Interviewer: The target is the clamp loader small subunit from Shirahamavirus PTm1: MNNQNELIDQIDYFPFLRAFWSTDGTYERLTNRAKQAHIRNLWQLLSRDQPQIMQMLNKEYNVAVMDAIHEASKHANRQPQYCYIKARPKNSKTLDRIKKFSPWVVNEFRTSNNLDLKDYEFFCDIEPDLVIASMDAIEKTLQQVKKPKKTKR

The starting antibody Fv, numbered sequentially along its heavy (H:) and light (L:) chains, is: VH: EVQLQQPGPVLVKPGASVRMSCKASGYTFTQFDLNWVKQSHGKSLEWIGIIYTDKKKAKYNQKFKGKATLTVDTSSSTAYMELNSLTSEDSAVYYCTRFPEGGYNEDGKDYWGQGTSVTVSS VL: DVVLTQTPLSLPVNIGDQASISCKSTKSLLAGNGNNYFDWYLQKPGQSPQLLIYLGSNRASGVPDRFSGSGSGTDFTLKISRVEAEDLGVYYCFQDRVGYTFGSGTKLEIK

Predicted structure:
């Protein structure tokens, strides 16, 4: 049972990014605490591909700026227009690593972050190193379960 | 300069209610949430709840649901906590605090009120 | 629910000693963004708590470099390389990955 009017006070990074570039109302349910937990990481991501725009703001990035960028992005197609994050083209090592994760690891990553397939593919394109780090951790956990101790199952 | 101002000590009778304030200054009140923390004598810190200042809504530690009520007056940049049905176990120092959050000019900074000492006497 | 277990509960030291405090969490505090949602606070006698370390290992503004935080996931350590009189008080670990939880505290005091 989903409470679509319930405030979101704690959110992991990938679901936060999904909300930031979504028009489904999830971002508007985020509290200041939920947004501020990711403000530095989001600023770093936006500055990578939009350095002139971020420099033109001529002040530190804050929640009000974050809200304004989200609002502006609602007028674009599903992918951020002005903001505008480029896929990481031509990094074949990273893409090859991603392809090697088992379907079970990928499914656990998607489920734990509430990502559909399009969300997953998008984040593999824009934050591949963080996706890999997360899936590496999941894979390591699954390997520990495959070697159960005699007394701990 | 960011400040969270809390009232001084109060003495109250069992069964009564008490309402204490936390007046914020030096920052845009609705851009940061405020938390309330209890510290009983000889005991650790306990998180009571958070008031989402821009939403004017609160969330509570399950232990304090029904005991504490958190509100705000955004026009005066003031948060309030009311404790009801007081017992001797409610005797404590109560802090309001802005926990460290990412943000403009505030990386790695926290702010605490000086605390309001509540004594519930028989 | 997340439980934070601090050890030791009392740590008597001489000025100039190294001090080490451990905090263990029942759930991982490492988020998908690579941050540990874990802080250290100091409460000096007669004062409000004040932040020392945030996100596992970052020193808060104005905190001397003799304080260092380390660890990840479920195990975290605060170290003080050379204890000074102004470091005396109660140290609390804190997490805000799943709800909000303080540890029980470690009192740093002179032998």
């Amino acid at each position: 049972m989903n409470n679509q009017n319930e405030l979101i006070d704690q959110i992991d990074y990938f679901p936060f990014l999904r909300a930031f570039w979504s028009t489904d109302g999830t971002y508007e349910r985020l509290t200041n605490r939920a947004k501020q937990a990711h403000i530095r990481n989001l600023w770093q991501l936006l500055s990578r591909d939009q350095p002139q725009i971020m420099q033109m703001l001529n002040k530190e990035y804050n929640v009000a700026v974050m809200d304004a960028i989200h609002e502006a992005s609602k007028h674009a197609n599903r992918q951020p227009q002005y903001c505008y994050i480029k896929a990481r083209p031509k990094n074949s090592k990273t893409l090859d690593r991603i392809k090697k994760f088992s379907p079970w690891v990928v499914n656990e990553f998607r489920t734990s972050n509430n990502l559909d397939l399009k969300d997953y593919e998008f984040f593999c394109d824009i934050e591949p190193d963080l996706v890999i780090a997360s899936m590496d951790a999941i894979e390591k956990t699954l390997q520990q379960v495959k070697k159960p101790k005699k007394t701990k199952r | 300069e960011v400040q969270l101002q809390q009232p001084g000590p109060v003495l109250v009778k069992p069964g009564a209610s008490v309402r204490m304030s936390c007046k914020a200054s030096g920052y845009t009140f609705t851009q940061f949430d405020l938390n309330w923390v209890k510290q009983s004598h000889g005991k650790s810190l306990e998180w009571i709840g958070i008031i989402y200042t821009d939403k004017k809504k609160a969330k509570y530690n399950q232990k304090f649901k029904g005991k504490a009520t958190l509100t705000v007056d955004t026009s005066s940049s003031t948060a309030y906590m009311e404790l009801n049905s007081l017992t001797s176990e409610d005797s404590a120092v109560y802090y309001c605090t802005r926990f460290p959050e990412g943000g403009y000019n505030e990386d790695g900074k926290d702010y605490w009120g000086q605390g309001t000492s509540v004594t519930v006497s028989s | 629910d997340v439980v934070l277990t601090q050890t030791p509960l009392s740590l008597p030291v001489n000025i100039g000693d190294q001090a080490s405090i451990s905090c263990k969490s029942t759930k991982s505090l490492l988020a998908g963004n690579g941050n540990n949602y874990f802080d250290w606070y100091l409460q000096k006698p007669g004062q409000s708590p004040q932040l020392l370390i945030y996100l596992g290992s970052n020193r808060a503004s104005g905190v001397p470099d003799r304080f260092s935080g380390s660890g990840s996931g479920t195990d975290f350590t605060l170290k003080i390389s050379r204890v000074e009189a102004e470091d005396l008080g109660v140290y609390y670990c804190f997490q805000d990955r799943v709800g909000y939880t303080f540890g029980s505290g470690t009192k740093l005091e002179i032998k």

Designer: Every structure and every effect on binding here is a computational prediction, not a measurement.

Interviewer: In the first step, H:p.Asp54Trp replaces an aspartate that hydrogen-bonds to target Asn32. Is the variant predicted to bind more tightly or more loosely?

Designer: Far more loosely, so the starting design remains the reference. No reliable binding pose emerges. A bulky indole probably fits poorly in this small polar site.

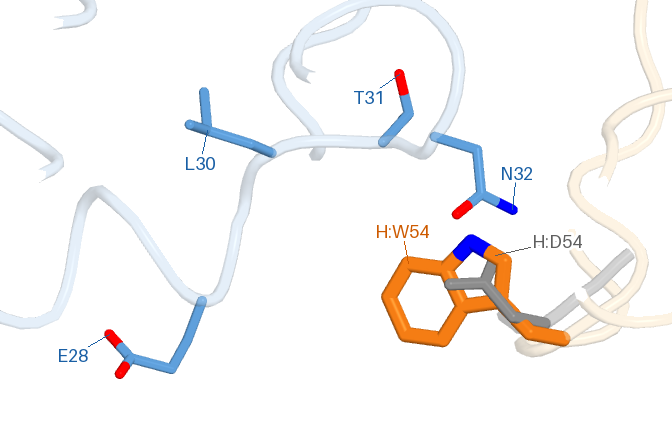
H:p.Asp54Trp on the earlier pose near target Thr31 and Asn32, with the old side chain gray, the new one orange and target residues blue. These views use one predicted model apiece and draw its polar contacts as dashes; the discussion ignores those that don't recur across predictions.

Interviewer: H:Phe32, in CDR-H1, rests against target Gln36. Does H:p.Phe32Tyr weaken predicted binding?

Designer: No, it strengthens it, giving a new reference. The tyrosine only grazes target Asn32 and Gln36, while L:Asn33 gains a hydrogen bond to the target's Ala37 backbone and H:Asp54 loses its bond. The benefit may be indirect, through how the Fv sits.

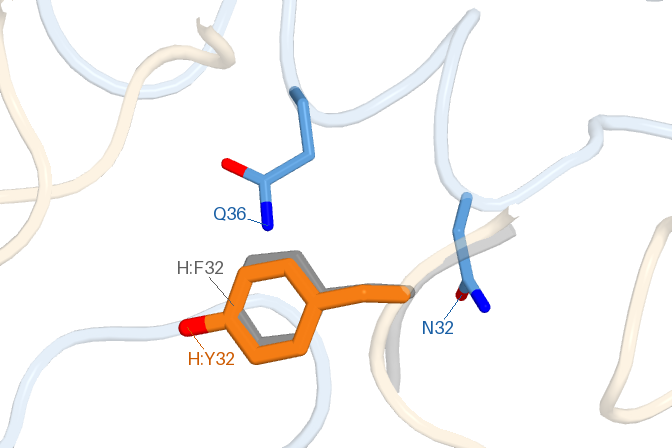
H:p.Phe32Tyr with target Asn32 and Gln36.

Interviewer: H:Tyr52 lies against target Leu7, Asp9 and Thr31, and both it and L:Tyr100 hydrogen-bond to that aspartate. What happens with H:p.Tyr52Glu + L:p.Tyr100Asn?

Designer: Predicted binding falls sharply, and the reference stands. The model finds no convincing pose. Losing both rings and placing a negative charge beside target Asp9 could each contribute.

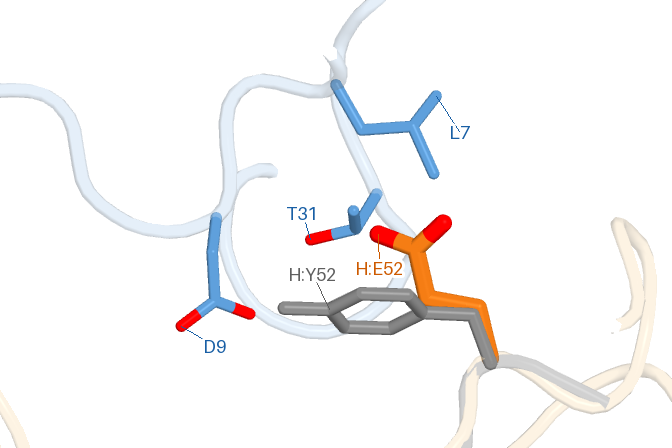
H:p.Tyr52Glu on the earlier pose, with target Leu7, Asp9 and Thr31.

Interviewer: H:Gly102, in CDR-H3, just brushes target Gln36. Is H:p.Gly102Gln tighter or looser?

Designer: Neither; predicted affinity roughly matches the reference, so it is not kept. The glutamine leans on target Arg33, apparently finding room but adding little.

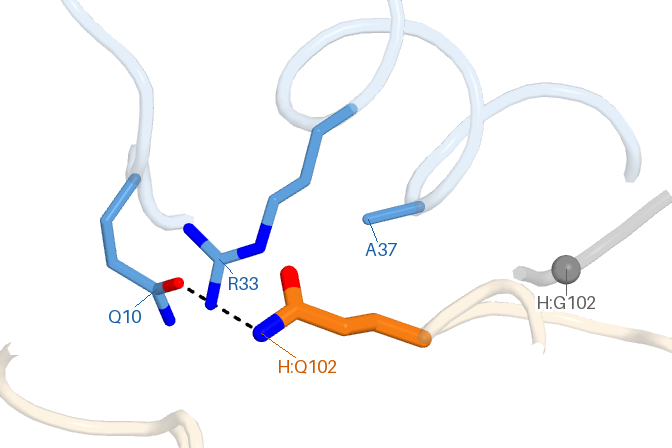
H:p.Gly102Gln with target Gln10, Arg33 and Ala37, the old binder overlaid on the new pose.

Interviewer: H:Gln31 lightly touches target Asn32 and Gln36, and H:Glu101 sits against the latter. Does H:p.Gln31Glu + H:p.Glu101Tyr make a weaker binder?

Designer: No, a stronger one in the prediction, and both substitutions enter the reference. H:Glu31 hydrogen-bonds through its backbone to target Asn32 and Gln36, and H:Tyr101 covers target Arg33 and Gln36, though L:Asn33 loses its bond to target Ala37. A broad ring plausibly suits those long side chains, but this step cannot divide the credit.

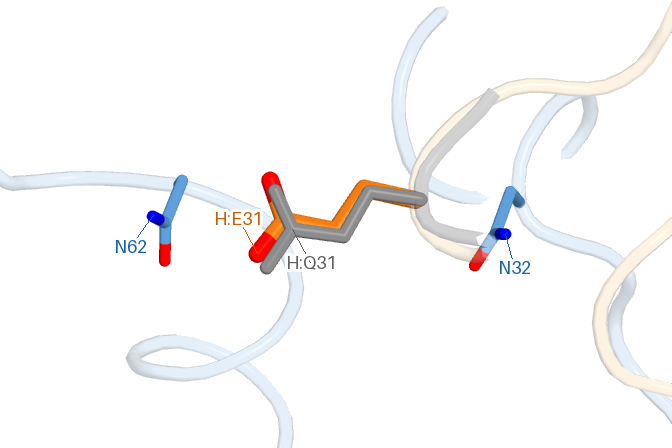
H:p.Gln31Glu with target Asn32 and Asn62.

Interviewer: H:Gly102 now skims target Gln36, Ile39 and Arg40. H:Tyr104 nestles against target Trp43, Asn58 and Tyr61, its backbone bonding to Arg40. What follows from H:p.Gly102Gln + H:p.Tyr104Lys?

Designer: Predicted binding stays put, as does the reference. The glutamine hydrogen-bonds to the backbone of target Ala37 and Arg40, but the lysine scarcely reaches target Lys59, Glu60 and Tyr61, and H:Glu31 loses its bond to target Gln36. Gains and losses may cancel.

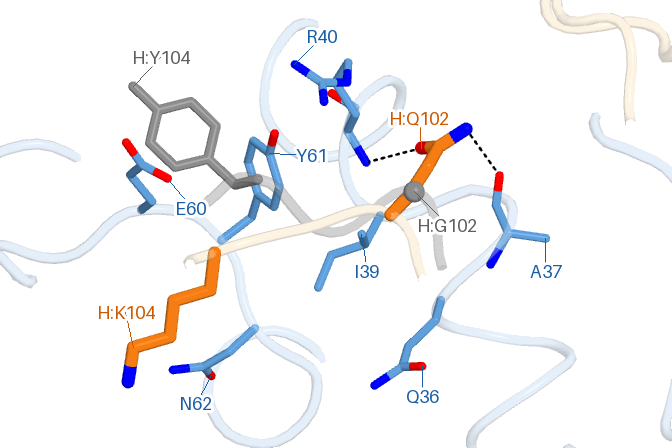
H:p.Gly102Gln + H:p.Tyr104Lys with target Gln36, Ala37, Arg40, Glu60 and Tyr61.

Interviewer: H:p.Tyr101Glu + H:p.Tyr104Phe changes the ring over target Arg33 and Gln36 and the one beside target Trp43. Tighter or looser?

Designer: Looser, by the prediction, so neither is kept. The glutamate still meets target Arg33, and the phenylalanine contacts target Arg40, Trp43 and Tyr61. H:Glu31 picks up target Asn62 and Val63, but H:Tyr52 and H:Lys59 lose their bonds to target Asp9, and H:Asp33 its bond to target Arg33. The Fv seems to shift off its anchors, through either substitution or both.

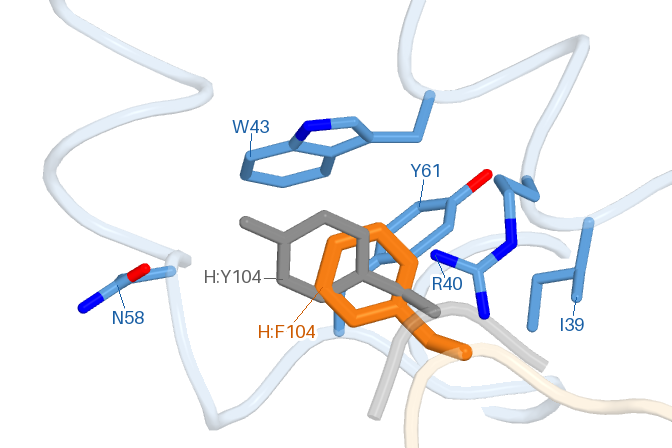
H:p.Tyr104Phe with target Arg40, Trp43, Asn58 and Tyr61.

Interviewer: L:Asn35 hydrogen-bonds to target Asn41, and H:Tyr104 still occupies the patch around target Trp43. Does H:p.Tyr104Ile + L:p.Asn35Lys weaken binding?

Designer: Yes, it is predicted weaker, and the reference holds. The lysine preserves the bond, while the isoleucine rests only on target Arg40. Lost aromatic packing may matter, but lysine at H:104 was tolerated alongside H:Gln102, so the light-chain change could also be responsible.

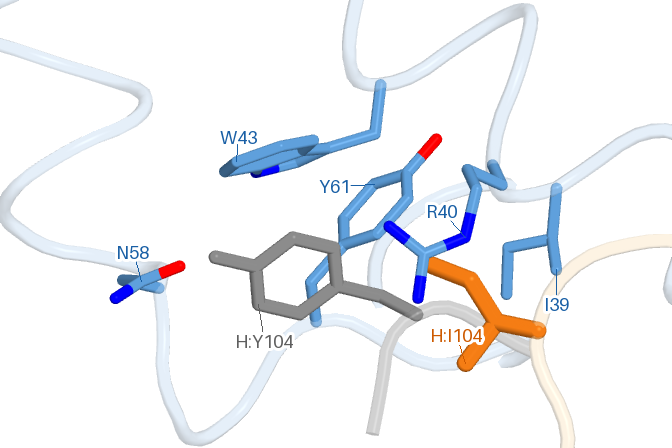
H:p.Tyr104Ile with target Arg40, Trp43, Asn58 and Tyr61.

Interviewer: L:Asn33, in CDR-L1, lies against target Tyr13 and Asn41 and hydrogen-bonds to target His38 and Asn41. What does L:p.Asn33Leu do?

Designer: Predicted binding drops steeply, and the substitution is discarded. No dependable pose remains. Leucine is similar in size but lacks the amide, so this site probably needs a hydrogen-bonding side chain.

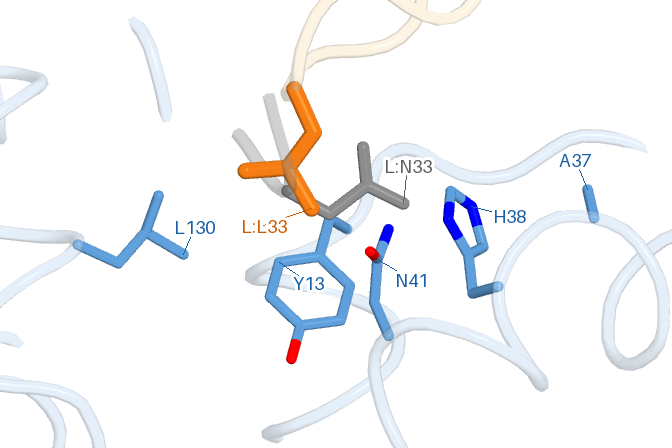
L:p.Asn33Leu with target Tyr13, His38 and Asn41.

Interviewer: H:Lys55 touches target Leu7. L:Asp96 forms a salt bridge with target Arg33, and its backbone bonds to target Gln10 and Arg33. Is H:p.Lys55Tyr + L:p.Asp96Ser tighter or looser?

Designer: Much looser in the model, leaving the reference unchanged. The tyrosine keeps target Leu7 and bonds to the backbone of target Glu28 and Leu30, and H:Tyr104 moves toward target Asn32 and Val63. The serine retains just a backbone bond to target Arg33, and several CDR-H1 bonds vanish. Removing a charge partner for that arginine may hurt, though the tyrosine could equally displace the Fv.

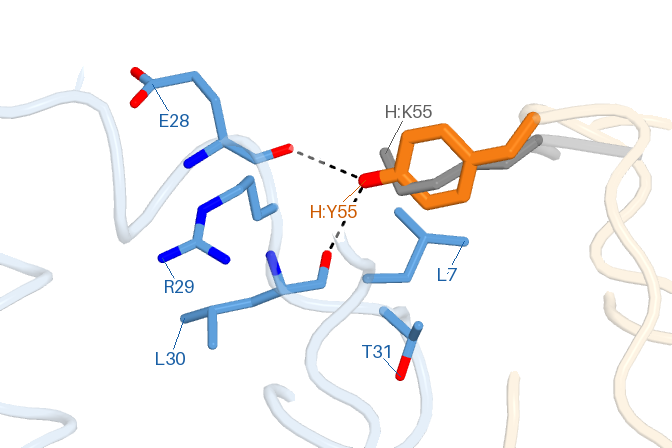
H:p.Lys55Tyr with target Leu7, Glu28 and Leu30.

Interviewer: Does H:p.Tyr101Phe, which takes the hydroxyl off the ring covering target Arg33 and Gln36, weaken binding?

Designer: No, predicted binding is essentially unchanged, and tyrosine stays. Phenylalanine touches the same residues more lightly, which suggests the hydroxyl is dispensable here.

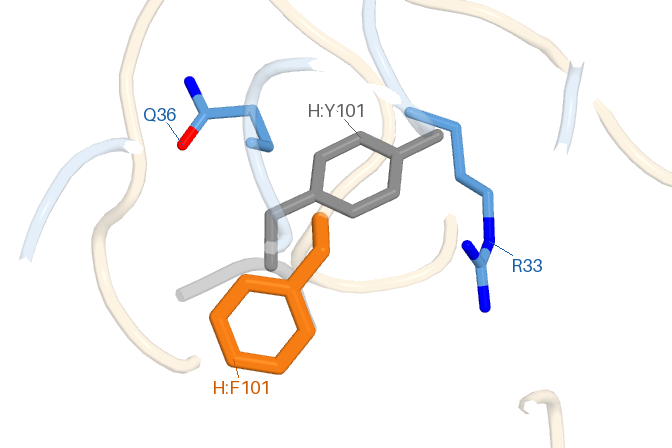
H:p.Tyr101Phe with target Arg33 and Gln36.

Interviewer: L:Tyr37 presses on target Ala37 and bonds to its backbone, while H:Gly102 skims the same helix. What happens with H:p.Gly102Gln + L:p.Tyr37Ala?

Designer: Predicted binding increases, making this the reference. L:Ala37 has no stable target contact, but H:Gln102 takes over the packing and bonding at target Ala37 and bonds through its own backbone to target Gln36. H:Asp33 trades its hydrogen bond to target Arg33 for a salt bridge, and the H:Phe99 backbone engages that arginine too, while H:Thr30 and H:Glu31 give up backbone bonds. The glutamine brought no gain earlier, so removing the tyrosine may make room for it, although the alanine is untested alone.

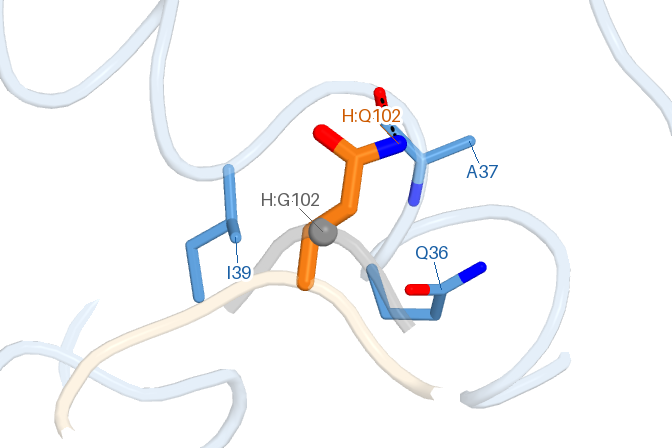
H:p.Gly102Gln with target Gln36, Ala37 and Ile39.

Interviewer: H:Tyr52 still lies against target Leu7, Asp9 and Thr31, hydrogen-bonding to the aspartate. Is H:p.Tyr52Phe tighter or looser?

Designer: Far looser, the model predicts, so tyrosine is retained. The ring still meets target Asp9 and Thr31, but the hydrogen bond and the Leu7 contact disappear. The newly gained contacts with target Arg33 also go, as the older CDR-H1 bonds return. Only a hydroxyl is removed, so its bond to target Asp9 likely helps set the whole pose.

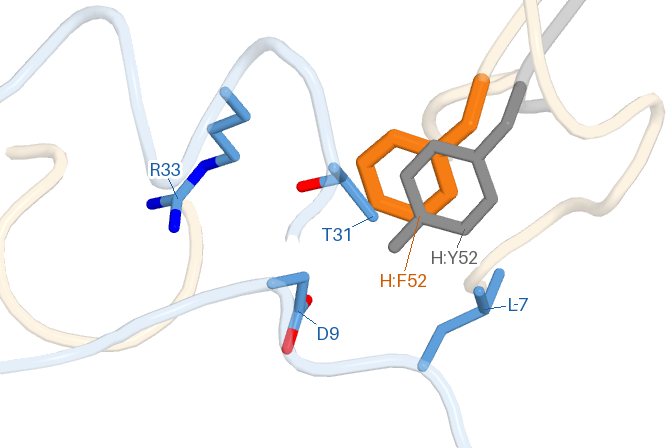
H:p.Tyr52Phe with target Leu7, Asp9, Thr31 and Arg33.

Interviewer: H:Glu31 bonds through its backbone to target Asn32. Does H:p.Glu31Gln weaken binding?

Designer: No, predicted binding is about the same, and the reference stays. Glutamine makes the same backbone bond, so the charge seems unimportant. That hints that H:Tyr101 drove their earlier joint gain, though the background has since changed.

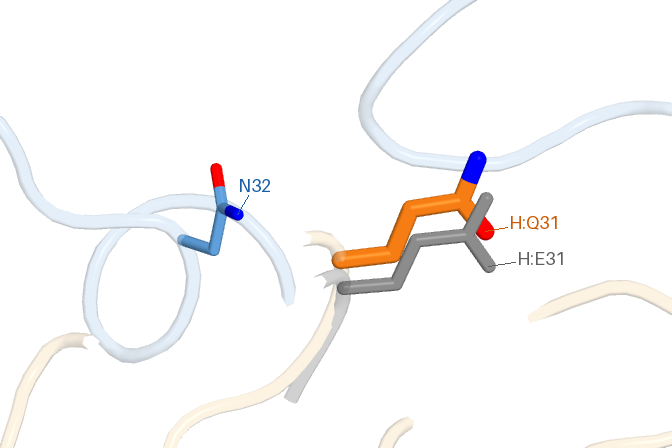
H:p.Glu31Gln with target Asn32.

Interviewer: Which design is best overall?

Designer: The one carrying H:p.Gln31Glu + H:p.Phe32Tyr + H:p.Glu101Tyr + H:p.Gly102Gln + L:p.Tyr37Ala. It is predicted to bind far better than the start, with a confidently modelled interface. Its sequence is: VH: EVQLQQPGPVLVKPGASVRMSCKASGYTFTEYDLNWVKQSHGKSLEWIGIIYTDKKKAKYNQKFKGKATLTVDTSSSTAYMELNSLTSEDSAVYYCTRFPYQGYNEDGKDYWGQGTSVTVSS VL: DVVLTQTPLSLPVNIGDQASISCKSTKSLLAGNGNNAFDWYLQKPGQSPQLLIYLGSNRASGVPDRFSGSGSGTDFTLKISRVEAEDLGVYYCFQDRVGYTFGSGTKLEIK

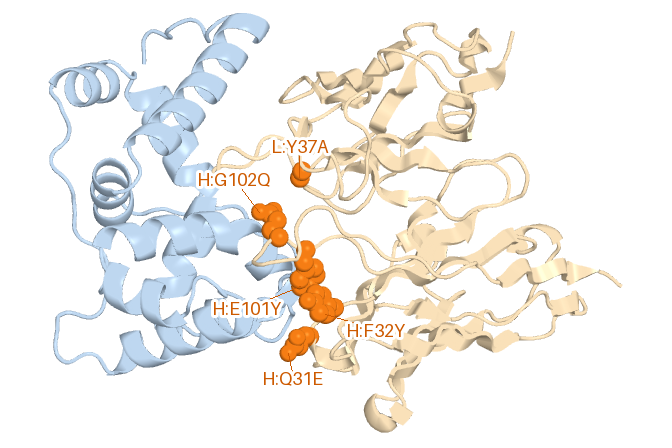
The final complex, with the target pale blue, the binder pale orange and side chains that differ from the start as orange spheres.

Interviewer: What does this target want from a binder?

Designer: The predictions favor holding its acidic loop and its helical face together. On the loop, target Asp9 takes hydrogen bonds from H:Tyr52 and L:Tyr100 and a salt bridge from H:Lys59, while target Asp12 pairs with L:Arg97. On the helical face, target Arg33 and Arg40 pair with acidic H:Asp33 and H:Asp107, and target His38 and Asn41 favor the small amide of L:Asn33.

They also favor an aromatic ring at H:101 over target Arg33 and Gln36, tyrosine at H:32, and glutamine at H:102 against target Ala37 when L:37 is small. H:31 accepts glutamate or glutamine.

They argue against losing the H:Tyr52 hydroxyl, putting leucine at L:33 or placing tryptophan at H:54. Replacing L:Asp96, H:Lys55 or H:Tyr104 brings no predicted gain either, though that evidence comes only from paired substitutions.